Nanobody variants against a clostridial ribosome-binding factor A

The nanobody covers a largely hydrophobic surface of ribosome-binding factor A from Clostridia. This surface runs from a helix near the target's N-terminus, across a strand and neighbouring loops, to a C-terminal helix and the tail that follows it. All structures and binding effects described here are computed, and none has been measured.

Target sequence: MKEKREKRLEKEFRKNIYELLTSKIKNPYITEMFAITAVTVTSDLETADVYVSVFSGSEEAKQRTFEAIASSAGEVRTLLSREMRIRTVPKLNFKKDESFAYGAKIDKIIDGFTYGEHNDDN

Starting nanobody sequence: EVQVVESGGGLVQPGGSLRLSCAASGFTFNLVILAMAWYRQAPGNQHERVAIIYLDGRTIYPDSVKGRFTISRDNAKNTGYLQMNSLKSEDTAVYYCARLTLDLELPDSKYYWGQGTQVTVSS

Co-folded model of the target and the binder:
């Protein structure tokens, strides 16, 4: 069971990794929209699994974008150390989160929707 | 802000056809459209989903409209469509176009829809 400190660290990694990938990493092959859906850190803090969903109608573009994100792991790790002011940042292993790829997660979101609500106040 | 406008409704005889349009605007760069759906509501009834198209292009229809309704989209125009053929009196309803989005930064999902367009099938 993970302690509260580790869960808080995982949330901070998720936020900072997303910000770094969207604002600091200059890789022209990151062409498709993506989200960092979860980060899990091993108990020894040596590695972190970083789950990425890429959104595109093109499987080729999705794969290219994922590979470009994954190839940025070292640069992200260095920047993450600076942004969070920590000396020991786990090695980042980027992994695909394909829960949106087959529609099942989308269907569950739709089934939970409260009809009649507008997210922006017209 | 995201805005959705449905159009193309009207009065039609049983057996007729209509094509509804769903124009959307106001998306920010952090929003992705996961799905677009058409719902309908007749007075006194709950909303019924009559078509959905997912990001990957897969479509689903309930038995009540399968074979008669076809959802499509034009991503370049941010516009969706519902082709309705062989219309029946029970198809009379206000039709709404809903867009399911995900904010990539949070992440968090939201629906957006407009005021709807009336379809009346009269005999």
């Amino acid at each position: 069971m993970k302690e509260k400190r580790e869960k808080r660290l995982e949330k901070e990694f998720r936020k900072n990794i997303y910000e770094l990938l969207t604002s600091k990493i200059k890789n022209p092959y990151i062409t498709e929209m993506f989200a960092i859906t979860a980060v899990t850190v091993t108990s020894d803090l040596e590695t972190a699994d970083v789950y990425v969903s890429v959104f595109s109608g093109s499987e080729e573009a999705k794969q290219r974008t994922f590979e470009a994100i994954a190839s940025s792991a070292g640069e992200v790790r260095t920047l993450l150390s600076r942004e969070m002011r920590i000396r020991t940042v786990p090695k980042l292993n980027f992994k695909k989160d394909e829960s949106f790829a087959y529609g099942a997660k989308i269907d569950k979101i739709i089934d939970g929707f409260t009809y009649g609500e507008h997210n922006d106040d017209n | 802000e995201v805005q959705v406008v449905e159009s193309g409704g009207g009065l039609v005889q049983p057996g007729g056809s209509l094509r509804l349009s769903c124009a959307a605007s106001g998306f920010t760069f952090n929003l992705v459209i996961l799905a677009m759906a058409w719902y309908r509501q007749a007075p006194g009834n709950q909303h019924e989903r009559v078509a959905i198209i997912y990001l990957d292009g897969r479509t689903i229809y309930p038995d009540s409209v399968k074979g008669r309704f076809t959802i499509s989209r034009d991503n370049a125009k941010n516009t969706g469509y519902l082709q309705m053929n062989s219309l029946k009196s029970e198809d009379t309803a206000v039709y709404y176009c809903a867009r399911l989005t995900l904010d990539l930064e949070l992440p968090d999902s939201k629906y957006y829809w407009g005021q709807g367009t009336q379809v009346t099938v009269s005999s």

Residues are numbered sequentially along each chain, not by an antibody scheme. Each trial modifies the best design so far, called the parent, and is compared with it.

Trial 1 changes glutamate 105 to arginine in CDR3, and the variant ranks better. Both residues lie against target Tyr18 and form a backbone hydrogen bond to target Arg14. The glutamate, however, places a negative charge near target Glu19, so relief of that repulsion is a likely source of the gain. Arg105 is carried forward.

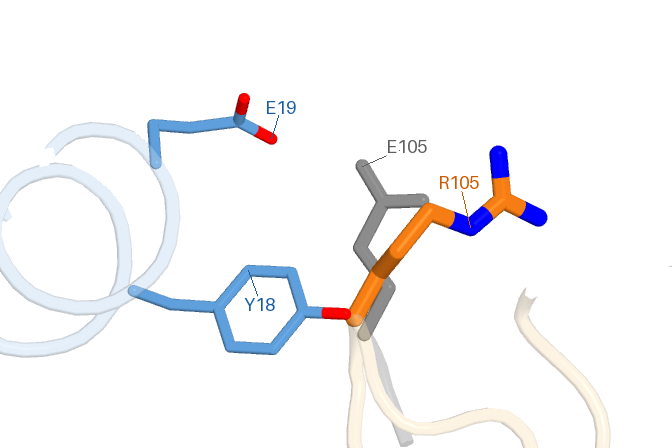
Glutamate 105 to arginine, with the old side chain in gray, the new one in orange, and target Tyr18 and Glu19 in blue. Only one of the repeated predictions is pictured each time, with dashes for its possible hydrogen bonds; the discussion ignores those that don't recur across predictions.

In trial 2, leucine 34 to valine in CDR1 is predicted to weaken binding. The leucine touches a hydrophobic cluster of target Phe55, Phe100 and Ile106, whereas the shorter valine no longer reaches Phe100. Contacts gained elsewhere, including a salt bridge from binder Arg49 to target Asp111, apparently do not compensate. Leu34 stays.

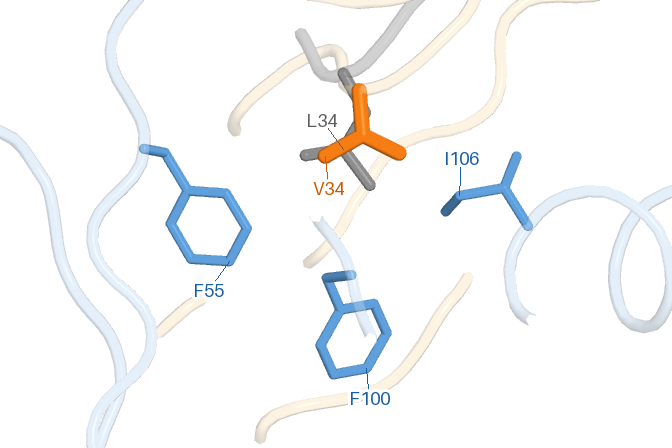
Leucine 34 to valine, beside target Phe55, Phe100 and Ile106.

Trial 3 combines arginine 58 to tryptophan in CDR2 with arginine 105 to tyrosine, and the pair underperforms in silico. Binder Arg58 only grazes target Tyr102, and the tryptophan finds no lasting partner. Tyr105 keeps the contacts with target Arg14 and Tyr18 and adds a hydrogen bond to Glu19, while binder Leu34 loses target Ile106. The cost cannot be assigned to either substitution alone, and neither is kept.

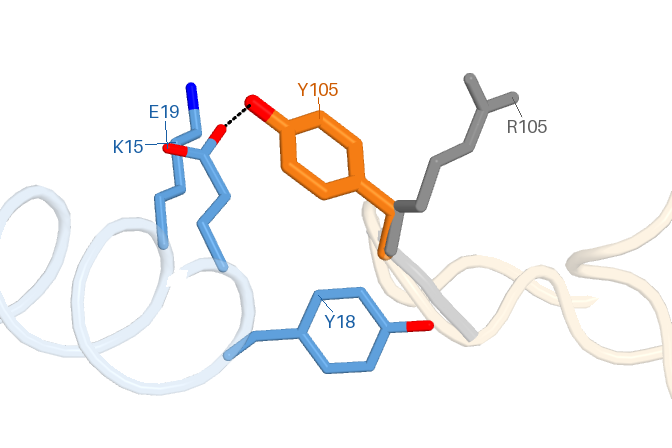
Arginine 105 to tyrosine, with target Lys15, Tyr18 and Glu19.

Trial 4 changes serine 109 to glutamate and tyrosine 111 to isoleucine, both in CDR3, and the modelled interaction gets stronger. The local partners are unchanged: position 109 rests on target Ile109, and position 111 on target Ile110 and Phe113. Elsewhere, binder Arg49 gains salt bridges to target Asp107 and Asp111, and binder Tyr54 reaches target Gly103, although binder Trp113 loses target His118. The nanobody may sit better along the C-terminal helix, but the trial does not separate the two substitutions. Both enter the parent.

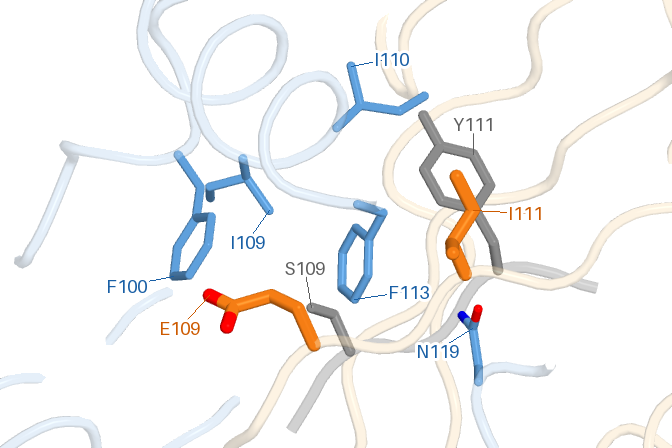
Serine 109 to glutamate and tyrosine 111 to isoleucine, with target Phe100, Ile109, Ile110, Phe113 and Asn119.

With tyrosine 54 to methionine in CDR2, the variant of trial 5 is predicted to bind more weakly. The tyrosine lies against target Gly103 and Ile106 and hydrogen bonds to Asp107, while methionine makes only glancing contact with Gly103. This part of the helix probably suits a side chain that offers both a flat ring and a polar tip. The parent keeps Tyr54.

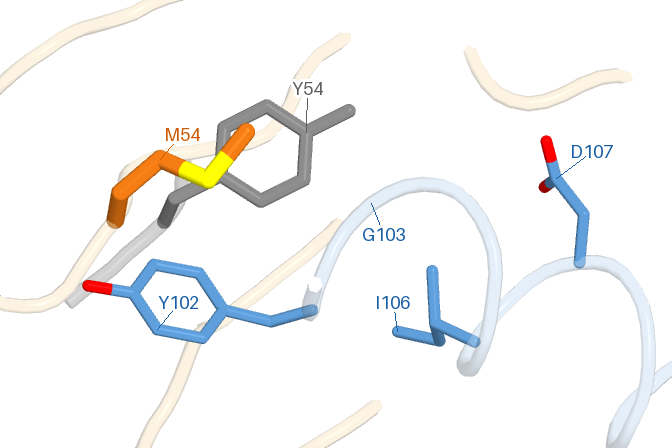
Tyrosine 54 to methionine, near target Tyr102, Gly103, Ile106 and Asp107.

Trial 6 changes leucine 100 to methionine and leucine 104 to glycine in CDR3, and the design ranks far worse. In the parent, Leu100 meets target Ile109, Ile110 and Phe113, and Leu104 nestles among target Tyr18, Met33, Phe34, Ala35 and Phe55. The variant yields no reliable model of the complex, so its contacts are unknown. Glycine would leave a hydrophobic site empty and loosen the loop, which is a plausible cause, although the methionine may contribute. Both leucines are retained.

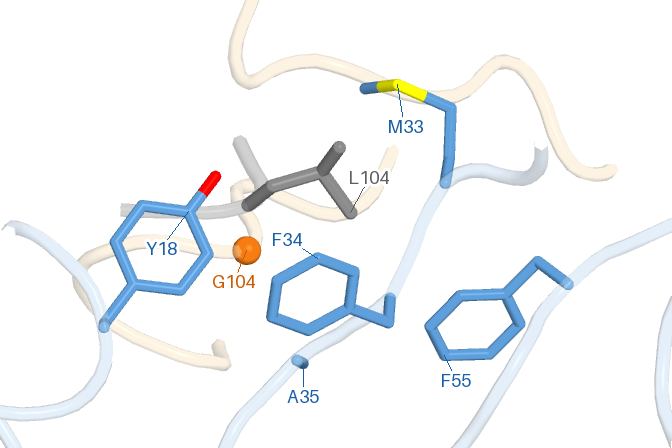
Leucine 104 to glycine, with target Tyr18, Met33, Phe34, Ala35 and Phe55.

In trial 7, arginine 105 becomes phenylalanine, and the modelled interaction gets weaker. The ring keeps the contact with target Tyr18 and extends to Lys15 and Glu19, but binder Pro107 loses target Ala35 and Thr37. A nonpolar ring may be a poor match for these charged neighbours, or it may displace the loop. Arg105 remains in place.

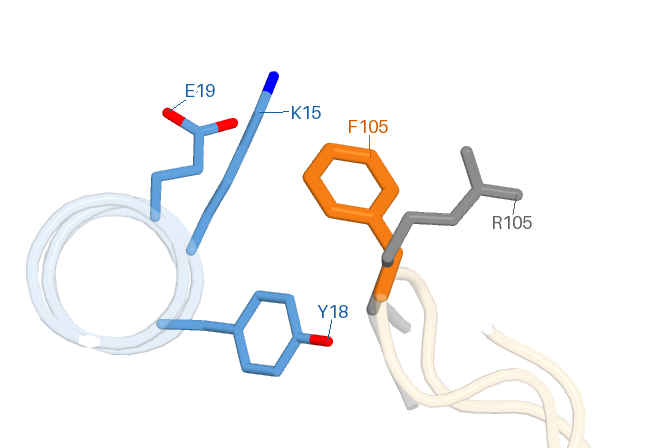
Arginine 105 to phenylalanine, beside target Lys15, Tyr18 and Glu19.

Trial 8 pairs valine 32 to leucine in CDR1 with leucine 55 to isoleucine in CDR2, and the result ranks worse. Position 32 still touches target Met33 and Phe55, but Ile55 only brushes the Phe55 ring on which the leucine rests. Binder Leu102 also loses target Phe100, and binder Pro107 loses target Ala35. Packing around target Phe55 seems sensitive to even conservative changes, though either substitution could be responsible. Both are dropped.

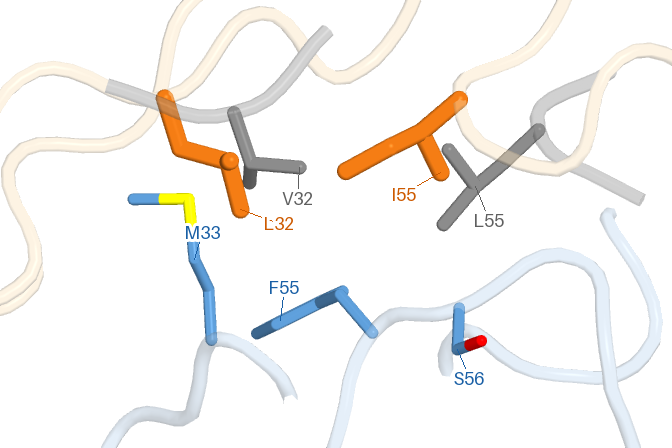
Valine 32 to leucine and leucine 55 to isoleucine, with target Met33, Phe55 and Ser56.

Trial 9 changes leucine 104 to lysine, and the variant is predicted to bind far more weakly. Lysine retains target Tyr18 and Met33 but gives up Phe34, Ala35 and Phe55, and nearby binder Leu102 and Pro107 lose contacts too. A new salt bridge between binder Glu109 and target Lys105 does not rescue the design. The likely problem is that a charged amine is costly to bury in this nonpolar site. Leu104 stays.

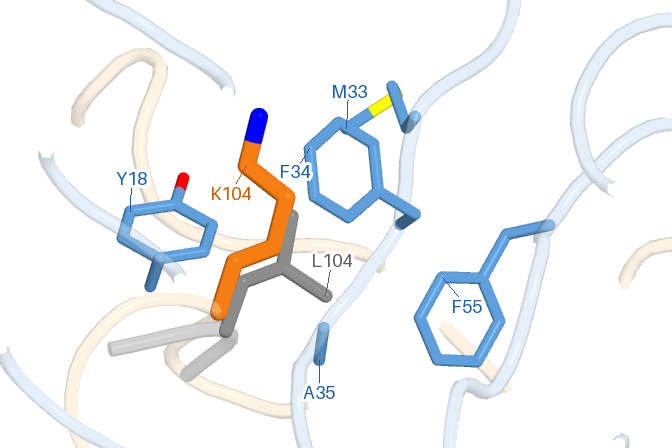
Leucine 104 to lysine, with target Tyr18, Met33, Phe34, Ala35 and Phe55.

In trial 10, lysine 110 to glycine in CDR3 is predicted to strengthen binding. The lysine has only marginal contact with target Phe113, Asn119, Asp120 and Asn122, and the glycine just skims Phe113. No new contact explains the gain. Glycine may let the loop adopt a more favourable backbone shape or leave more room for the target's tail. Gly110 joins the parent.

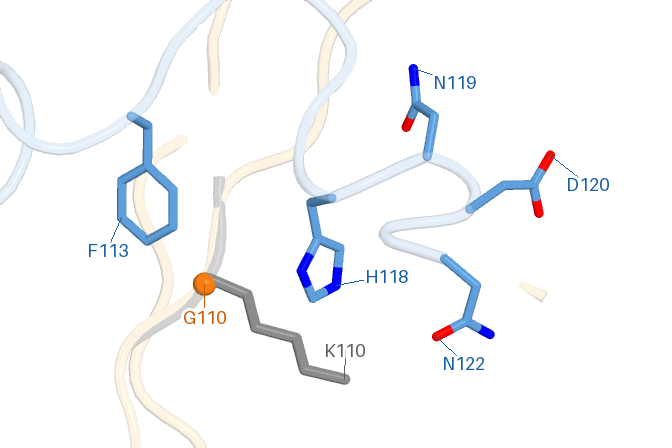
Lysine 110 to glycine, near target Phe113, His118, Asn119, Asp120 and Asn122.

Trial 11 changes tyrosine 112 to aspartate at the end of CDR3, and the variant underperforms in silico. The tyrosine leans on target His118, whereas aspartate has no stable partner. Contacts also shift along the helix: binder Arg58 replaces Arg49 in the salt bridge to target Asp107, and binder Ile111 loses target Ile110. Removing the ring and adding a negative charge near an acidic tail may both matter. The substitution is not kept.

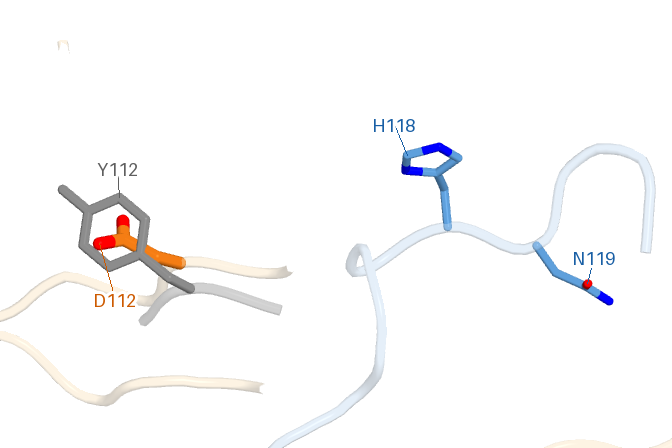
Tyrosine 112 to aspartate, with target His118 and Asn119.

When trial 12 changes leucine 102 to valine in CDR3, the modelled interaction gets weaker. Leucine spans target Phe55 and Phe100, but valine reaches only Phe55, and an added contact between binder Tyr54 and target Asp107 does not offset the change. As at binder position 34, valine appears too short to bridge the two rings. The parent keeps Leu102.

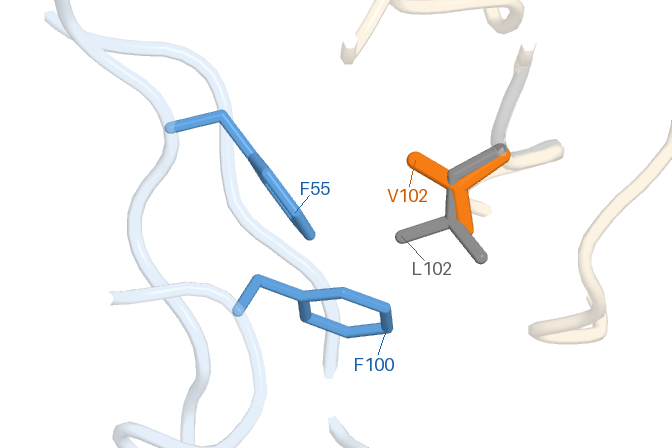
Leucine 102 to valine, beside target Phe55 and Phe100.

Trial 13 combines leucine 106 to histidine with tyrosine 112 to phenylalanine, both in CDR3, and the design ranks about the same. Position 106 hydrogen bonds to target Arg14 through its backbone, which histidine also provides. The ring at 112 moves from target His118 to Asn119 and Asp120. Both substitutions seem tolerated, although opposing effects could cancel, and the parent is unchanged.

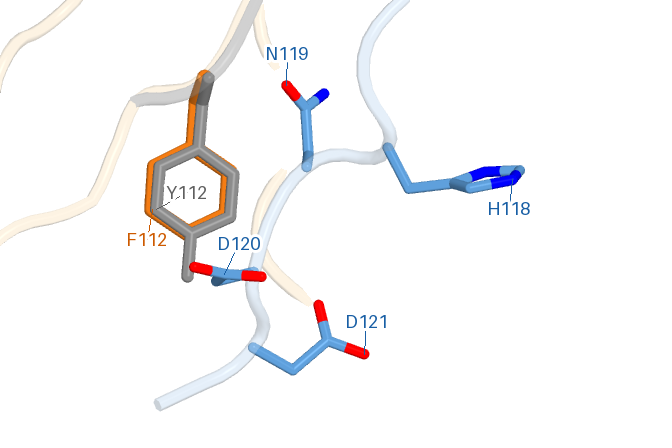
Tyrosine 112 to phenylalanine, with target His118, Asn119, Asp120 and Asp121.

In trial 14, isoleucine 111 to valine ranks worse. Valine touches the same target residues, Ile110 and Phe113, while binder Leu100 trades target Phe113 for Ile106 and binder Tyr39 gains a hydrogen bond to target Asp111. These contacts give no clear explanation, but a side chain smaller by one carbon may fill the site less snugly. Ile111 is retained.

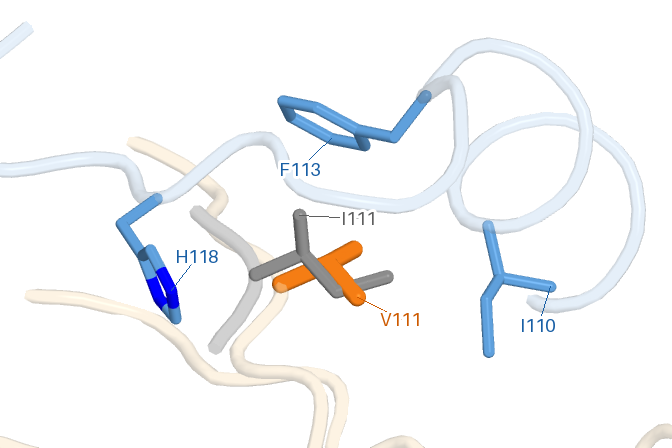
Isoleucine 111 to valine, near target Ile110, Phe113 and His118.

Trial 15 changes leucine 34 to isoleucine, which is predicted to weaken binding greatly. Isoleucine keeps target Phe55 and Phe100 but loses Ile106, and binder Leu104 loses target Phe34. Because the two side chains are the same size, shape is the probable cause. Isoleucine and valine both branch next to the backbone, and neither spans the whole cluster, although the contacts do not show why isoleucine costs so much. Leu34 again stays.

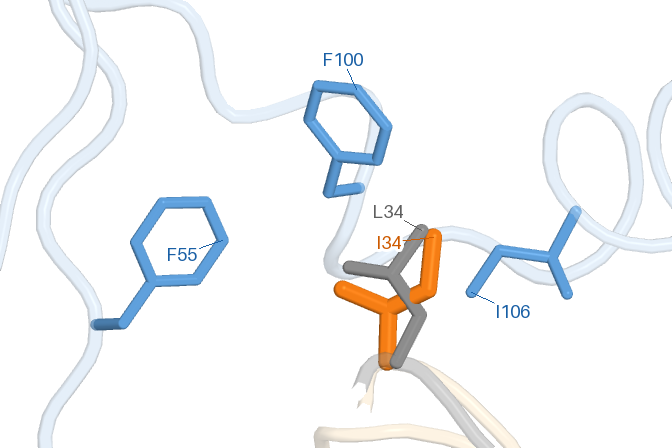
Leucine 34 to isoleucine, with target Phe55, Phe100 and Ile106.

Trial 16 changes leucine 102 to phenylalanine and leucine 104 to proline, and the variant is predicted to bind more weakly. Phe102 keeps target Phe55 and Phe100 and adds Ala35, but Pro104 loses target Phe34 and Phe55. The backbone hydrogen bond from binder Leu106 to target Arg14 disappears, as do the contacts of binder Pro107 with target Ala35 and Thr37. Proline may distort the loop, though its effect cannot be separated from that of the bulkier phenylalanine. Neither is carried forward.

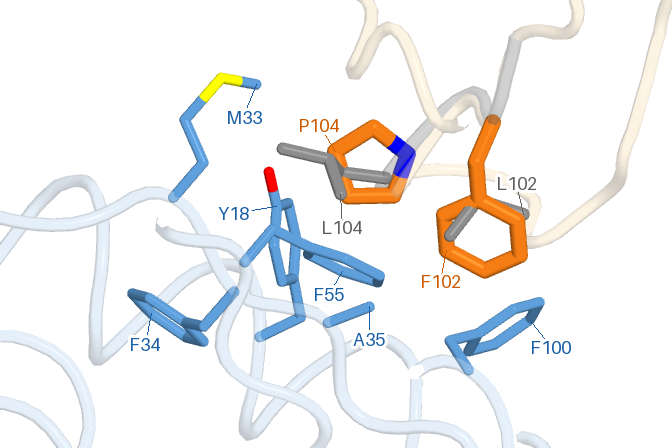
Leucine 102 to phenylalanine and leucine 104 to proline, with target Tyr18, Met33, Phe34, Ala35, Phe55 and Phe100.

The best design overall is the variant from trial 10, which carries glutamate 105 to arginine, serine 109 to glutamate, lysine 110 to glycine and tyrosine 111 to isoleucine. It ranks far better than the starting design, and its interface is predicted with moderate confidence.

Final nanobody sequence: EVQVVESGGGLVQPGGSLRLSCAASGFTFNLVILAMAWYRQAPGNQHERVAIIYLDGRTIYPDSVKGRFTISRDNAKNTGYLQMNSLKSEDTAVYYCARLTLDLRLPDEGIYWGQGTQVTVSS

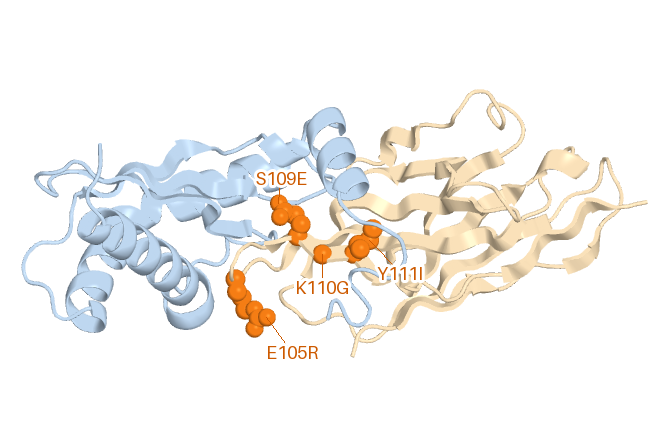
The whole final complex, with the target in pale blue, the binder in pale orange and the side chains that differ from the start as orange spheres.

Against this target, the predictions favor a hydrophobic core of closely fitted leucines. Binder Leu104 fills the site formed by target Tyr18, Met33, Phe34, Ala35 and Phe55. Binder Leu34 and Leu102 each bridge target Phe55 and Phe100, with Leu34 also reaching target Ile106, and binder Val32 and Leu55 complete the packing around the Phe55 ring. Along the C-terminal helix, the favored binder has tyrosine at 54 for both packing and hydrogen bonding, Leu100 and Ile111 against target Ile110 and Phe113, and framework Arg49 opposite target Asp107 and Asp111. Framework His47, Tyr96 and Trp113 surround Tyr115 in the target's tail.

Around that core, the predictions favor arginine at binder position 105 over an acidic or aromatic residue, glycine over lysine at 110, and an aromatic ring over aspartate at 112. Glutamate at 109 is supported only together with Ile111, and position 106, which contacts the target through its backbone, appears more permissive. The changes to avoid are those that shorten or reshape the fitted side chains, such as valine at 34, 102 or 111 and methionine at 54. The largest predicted losses come from lysine at 104, isoleucine at 34, and glycine at 104 combined with methionine at 100.